The target is the delta subunit (atp16) of the central stalk of mitochondrial F1F0 ATP synthase from leotiomyceta.

Target sequence: MANMITDINSVQVNISAESGDMGILSNHVPSIEQLRPGPIEIIEENGQTKKFFLAGGFAVVQPNSTLSINAVEGFPLEDFSSEAIKSQIGEAQKIAAGSGSEQDIAEAKIELEVLESLQAAMK

Starting minibinder sequence: SREEEIERLAEERAEEQEEELREVAEELGYSDEEIEELVSKFERSIQKVRPRTLLRLSKKFNRQ

Folding the sequences together gives this model.
Amino acid sequence: MANMITDINSVQVNISAESGDMGILSNHVPSIEQLRPGPIEIIEENGQTKKFFLAGGFAVVQPNSTLSINAVEGFPLEDFSSEAIKSQIGEAQKIAAGSGSEQDIAEAKIELEVLESLQAAMK
Amino acid sequence: SREEEIERLAEERAEEQEEELREVAEELGYSDEEIEELVSKFERSIQKVRPRTLLRLSKKFNRQ
């Protein structure tokens, strides 16, 4: 699931923008927001919240009050496996604490940050 | 391998998203300079997450 389109006339969408966390409402100026890896929340008129976790991308607020989210990867929070996340955190921790290249260690630390954010969002 | 195929498809998807970003930015009136800045930020963003990393954490992928 890489693209989502939401009519923001009747919902609020909270996104993890690179500029900071923000809520998008129907009067938002048309623009493009860069997304950092993190959760998004769609708060519907009935008070129900749908939560997704995205691996980055961008959000487009269009003149017709449509929000389009184009993610590199993204899934509903309910689709994630807690056991797979724990396993991958363990692997990333070993690499980050290991004696490999500086590049491998740096990449593992970045991945660990994303994985820990995902794990926290599931709580 | 299956993992190599998943990574190749993710790279193709990222290229498509970059093209979509350019098109939408043009339609919203961003300058060429602003568009290149948006694309540069997008490219750095995808380097933080290896292709299809979240897919590997999903219940659907792990059921295979």
């Amino acid at each position: 699931m890489a693209n989502m389109i939401t009519d923001i006339n009747s919902v609020q969408v909270n996104i993890s923008a690179e500029s900071g966390d923000m809520g998008i409402l129907s009067n938002h100026v048309p623009s493009i927001e860069q997304l950092r890896p993190g959760p998004i929340e769609i708060i519907e008129e009935n008070g129900q919240t749908k939560k997704f976790f995205l691996a980055g991308g961008f959000a487009v607020v269009q003149p017709n009050s449509t929000l389009s989210i184009n993610a590199v990867e993204g899934f509903p929070l309910e689709d994630f496996s807690s056991e797979a996340i724990k396993s991958q955190i363990g692997e990333a921790q070993k690499i980050a604490a290991g004696s490999g290249s500086e590049q491998d260690i740096a990449e593992a630390k970045i991945e660990l940050e994303v994985l820990e954010s995902l794990q926290a969002a599931m709580k | 391998s299956r993992e190599e195929e998943i990574e190749r498809l993710a790279e193709e998807r990222a290229e498509e998203q970059e093209e979509e970003l350019r098109e939408v930015a043009e339609e919203l009136g961003y300058s060429d300079e602003e568009i290149e800045e948006l694309v540069s930020k997008f490219e750095r963003s995808i380097q933080k997450v290896r292709p299809r990393t979240l897919l590997r954490l999903s219940k659907k992928f792990n059921r295979q």

All structures and binding effects here come from computation, not experiment.

Given L21I and K59R in the first round, the model expects weaker binding than for the starting design, which remains the running best. Binder L21, in helix 1, rests on target I32 and F58, while K59, in helix 4, lies along target E78 to S81 and hydrogen-bonds to that backbone. The mutant cannot be placed reliably, so I cannot say which contacts suffer or which mutation is responsible.

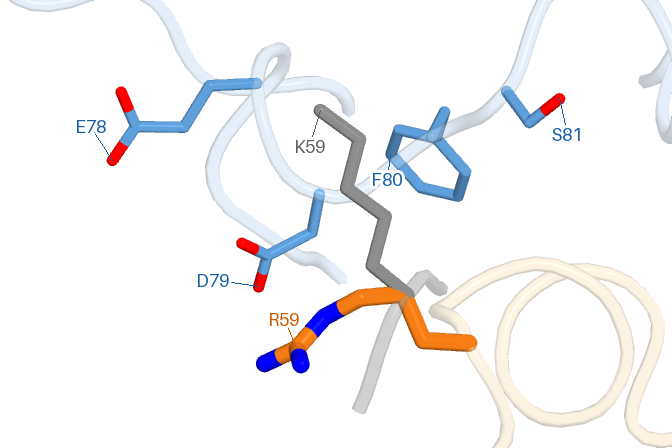
Binder K59R beside target E78, D79, F80 and S81, with the old side chain gray, the new one orange and target residues blue. Here and below, any dashes link polar atoms that lie close in one sampled model; only those that persist from model to model count as bonds in the text.

In silico, R56M with K59N should leave affinity about the same, and neither is kept. Binder R56 only grazes target A84, and methionine finds no lasting contact. N59 retains the main-chain hydrogen bond to target D79, which needs no lysine side chain and may explain the tolerance.

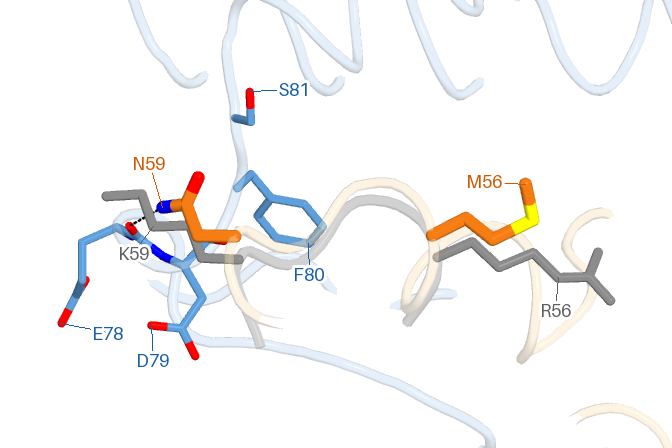
Binder K59N and R56M with target E78, D79, F80 and S81.

Round three evaluates L28V with L57F, and this binder is predicted to bind more weakly than the running best. Binder L28 covers target S31, I32 and P63, while L57, in helix 3, nestles among target F80, A84 and I85. Valine may be too short or phenylalanine too bulky, but there is no trustworthy mutant structure to check.

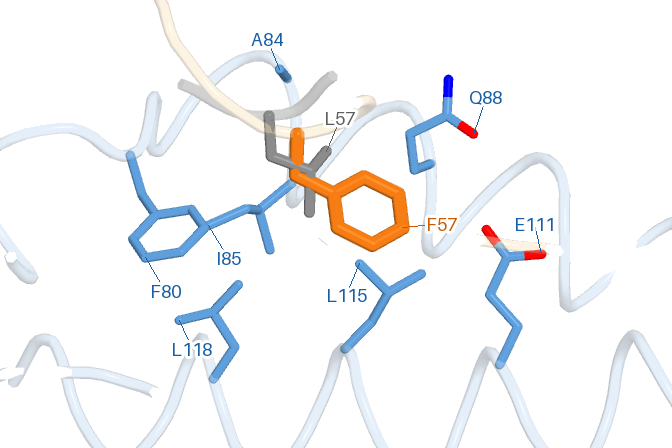
Binder L57F among target F80, A84, I85, Q88, L115 and L118.

With E20I and V49I, the model expects improved binding, and both enter the running best. Binder E20 only skirts target F58, whereas I20 settles against the ring, a natural partner for a nonpolar side chain. I49 keeps valine's contacts with target A55 and V114 but leaves P37. Binder Q17 also trades its hydrogen bond to the target A71 backbone for bonds to N3 and N70. I suspect better burial of F58 helps, though neither mutation is tested alone.

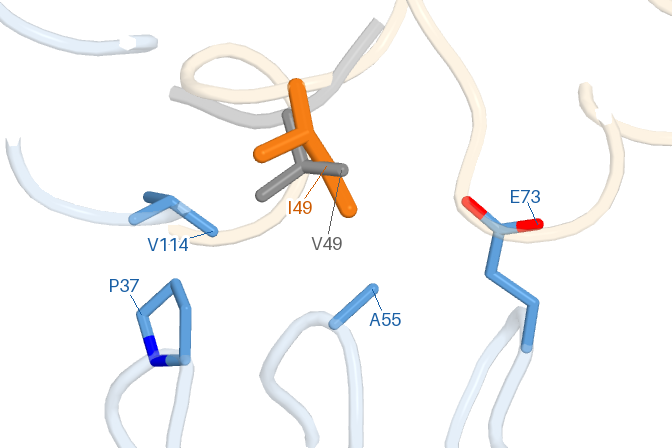
Binder V49I with target P37, A55, E73 and V114.

By calculation, S45A with L55A should lower affinity, so the pair is dropped. Binder A55 keeps the backbone hydrogen bond to target E73 but loses leucine's contact with F75. Binder position 45, only lightly engaged before, now brushes just target L35, and binder Q17 loses its bond to target N70. Uncovering the F75 ring is one plausible cost.

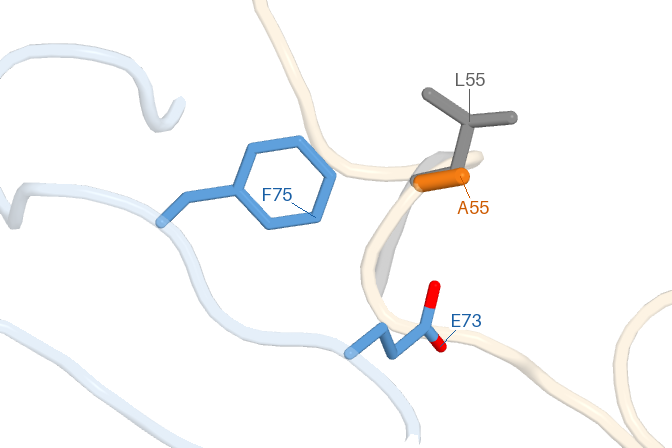
Binder L55A beside target E73 and F75.

Next come R13F and F42M, giving a binder predicted to bind far more weakly than the running best. Binder F42, in helix 2, spreads over target G57, F58 and V72, while R13 has only glancing contacts around target N3 and V72. No dependable complex emerges. Flexible methionine may replace the flat ring poorly, but R13F could equally be responsible.

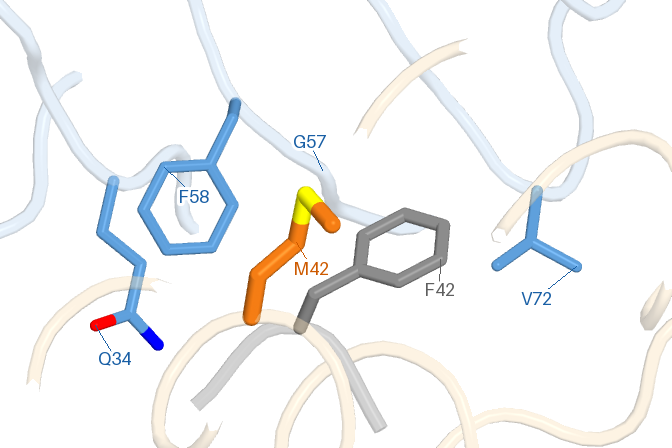
Binder F42M with target Q34, G57, F58 and V72.

Given A14R alone, the model expects diminished binding, and alanine stays. Binder A14 just reaches target V72, whereas arginine holds no stable contact, and binder Q17 remains against target N70 but loses their hydrogen bond. The long, charged side chain seems to disturb its surroundings without gaining a partner.

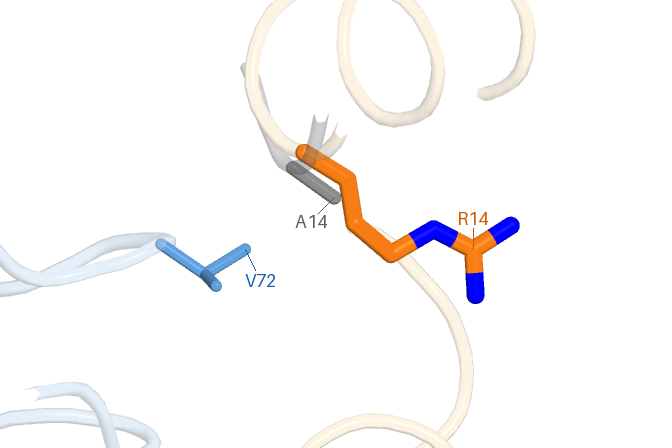
Binder A14R near target V72.

In silico, L28V with K48A should reduce affinity, and neither is carried forward. Binder V28 touches target P30 in place of S31, I32 and P63, and A48 gives up lysine's contact with target P37. The binder also loses contacts from I20 to target F58, L38 to target Q34 and L57 to target Q88, suggesting widespread loosening. L28V has now appeared in two setbacks, though never alone.

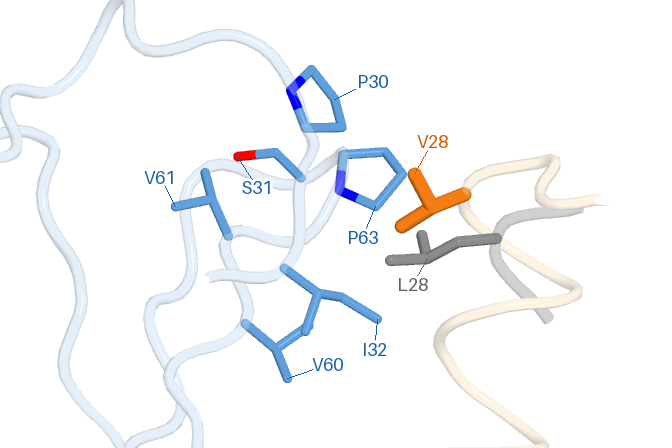
Binder L28V with target P30, S31, I32, V60 and P63.

Evaluated by itself, A25V gives far weaker predicted binding than the running best and is discarded. Binder A25 makes only faint contact with target I32, yet the valine mutant has no reliable placement. That contact hardly explains so large an effect. My guess is that branched valine crowds the neighboring side chains or destabilizes helix 1.

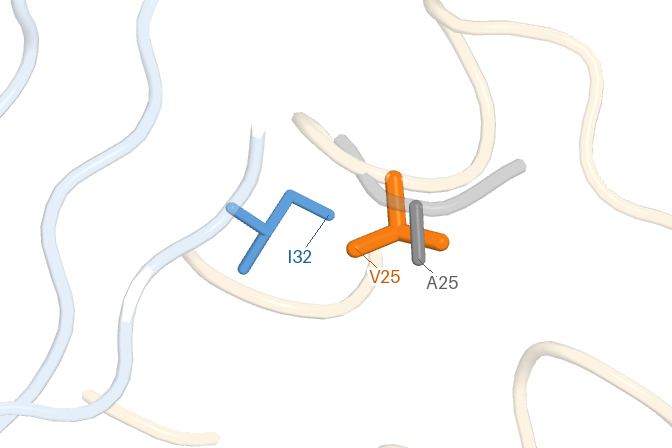
Binder A25V near target I32.

With I49E and L55Y, the model expects poorer binding, so the running best stands. Binder Y55 preserves leucine's contacts with target E73 and F75, but E49 lets go of target A55 and V114. The whole binder shifts, and its I20 and L21 both leave target F58. A carboxylate facing a nonpolar patch is the likelier culprit, although tyrosine may contribute.

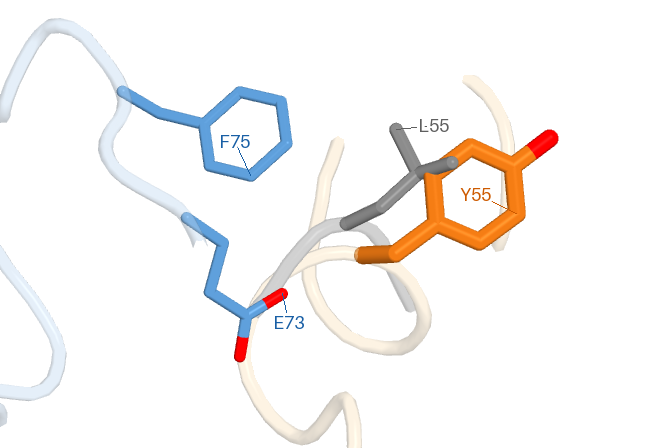
Binder L55Y beside target E73 and F75.

Computationally, K48S with L54F should lower affinity, and the pair is set aside. Binder L54 occupies a pocket formed by target F53, L54, A55, E73, F75 and F80. Phenylalanine touches all of these and adds V114, but loses the backbone hydrogen bond to E73, while binder S48 only skims target P37, where lysine rested. Either loss could outweigh the extra contact.

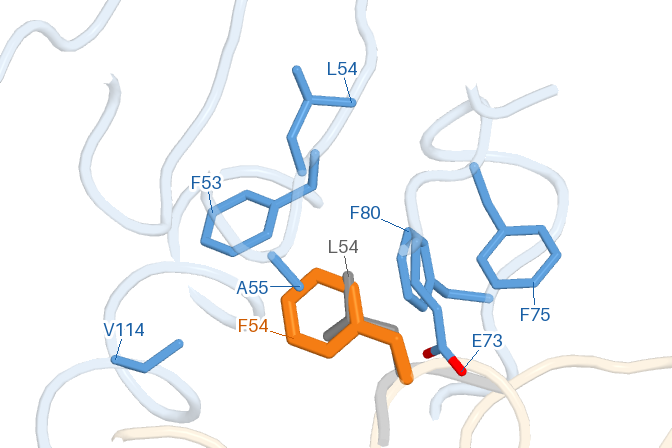
Binder L54F among target F53, L54, A55, E73, F75, F80 and V114.

Round twelve tests L57P with S58A, and predicted binding falls far below the running best. In the running best, binder L57 contacts target F80, A84, I85, Q88 and L115 and shares a main-chain hydrogen bond with S81, while binder S58 is scarcely engaged. The mutant's placement is uncertain, but proline lacks both leucine's reach and an amide hydrogen, so it could spoil packing and backbone bonding together.

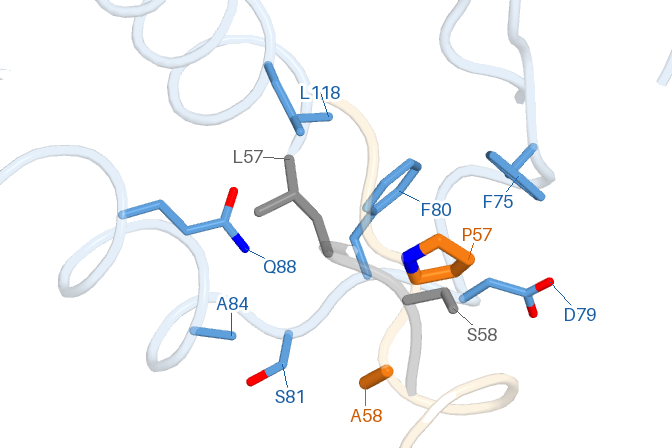
Binder L57P and S58A with target F75, D79, F80, S81, A84, Q88 and L118.

Given R13Y and K48D, the model expects greatly diminished binding, and both are rejected. Binder R13 lies loosely by target N3 and V72, and K48 leans on target P37; the mutant yields no credible complex to compare. Aspartate may be repelled by nearby target glutamates such as E111. Both aromatic replacements of R13 also accompany large losses, though neither is isolated.

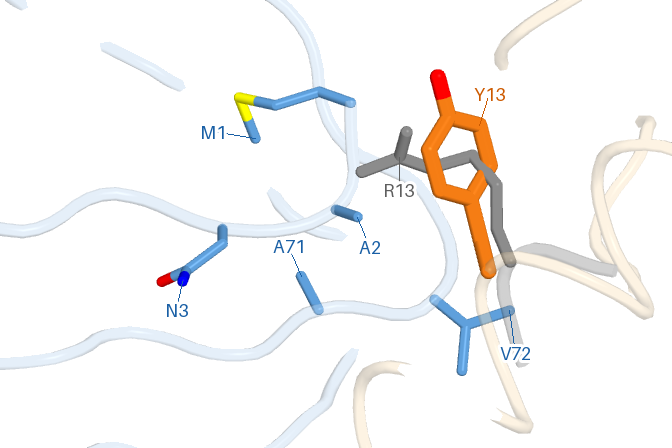
Binder R13Y with target M1, A2, N3, A71 and V72.

In silico, Q17R with I46R should raise affinity, and this becomes the running best. Binder R17 gives up glutamine's hydrogen bonds to target N3 and N70, instead lying along N70 and bonding to the A71 backbone. R46, like the isoleucine before it, makes little contact. Elsewhere, binder R13 gains a salt bridge to target E73, V24 reaches target I32 and I49 reaches target L115, while binder L54 loses some pocket contacts and its bond to E73. The benefit may come from this broader resettling, with added positive charge suiting an acidic surface.

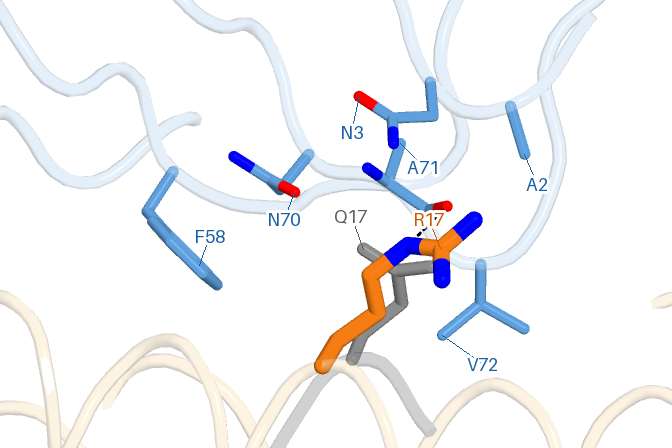
Binder Q17R with target N3, F58, N70, A71 and V72.

P51A is evaluated alone, and this binder is predicted to bind far more strongly, making it the running best. Binder P51 touches target E73, whereas A51 sits against V72. Binder R13 and R17 also close in on V72, although R13 and Y30 lose hydrogen bonds to the target backbone. Position 51 lies within helix 3, so I infer that restoring an amide hydrogen lets the helix adopt a better-fitting shape.

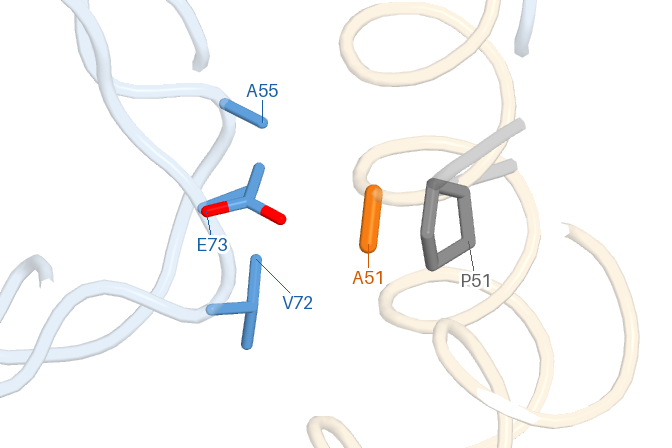
Binder P51A with target A55, V72 and E73.

Given Y30F, the model expects essentially unaltered binding, and tyrosine is retained. Either ring in this binder loop rests on target I32. The hydrogen bond from Y30 to the I32 backbone is already gone, which probably explains why the hydroxyl is dispensable.

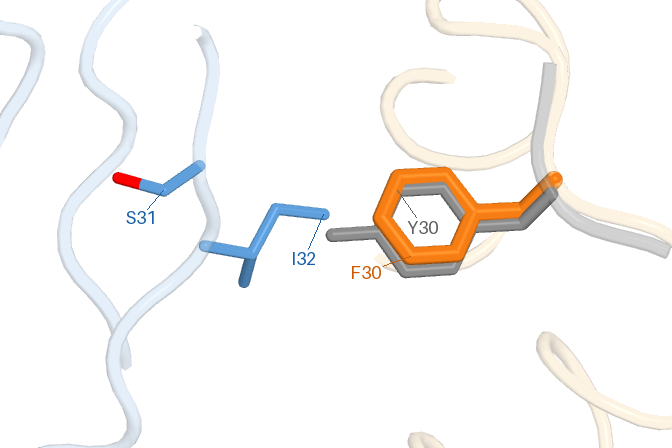
Binder Y30F beside target S31 and I32.

The best design overall carries Q17R, E20I, I46R, V49I and P51A. It is predicted to bind far better than the starting design, with a confidently modelled interface.

Final sequence: SREEEIERLAEERAEEREEILREVAEELGYSDEEIEELVSKFERSRQKIRARTLLRLSKKFNRQ

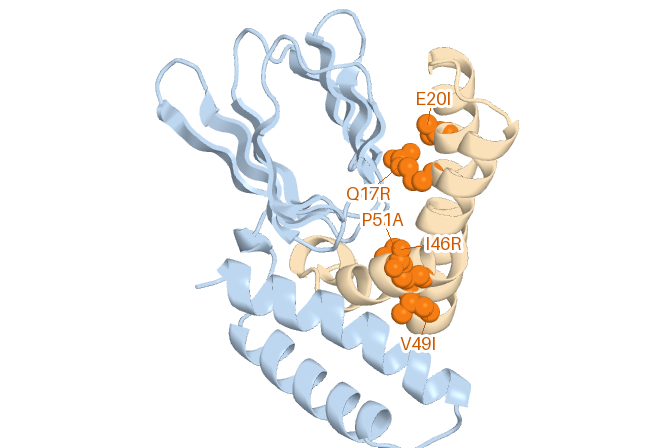
The final complex, with the target pale blue, the binder pale orange and side chains that differ from the start as orange spheres.

The predictions favor a binder that covers two nonpolar regions. Target I32, F58, V60 and V72 take aliphatic side chains at binder positions 20, 21, 24 and 28, with aromatic rings at 30 and 42. The region around target F53, F75, F80 and I85 takes leucines at binder 54 and 57. Between these regions, the clearest single lesson is alanine rather than proline at binder 51.

Around this core, the predictions favor positive charge. Binder R13 pairs with target E73, and R17 bonds to the target A71 backbone. In the final model, helix 3 has different contacts from earlier rounds: binder I49 lies against target E107 and I110, while binder R46, R50, R52 and R56 form salt bridges among target E18, E107, E111 and E113.

The predictions argue against replacing the small binder alanines with arginine at 14 or valine at 25. Less certainly, since these mutations come in pairs, they disfavor acids at 48 and 49, aromatics at 13, shorter side chains at 28 and 55, loss of the ring at 42, phenylalanine at 54 or 57, and proline at 57.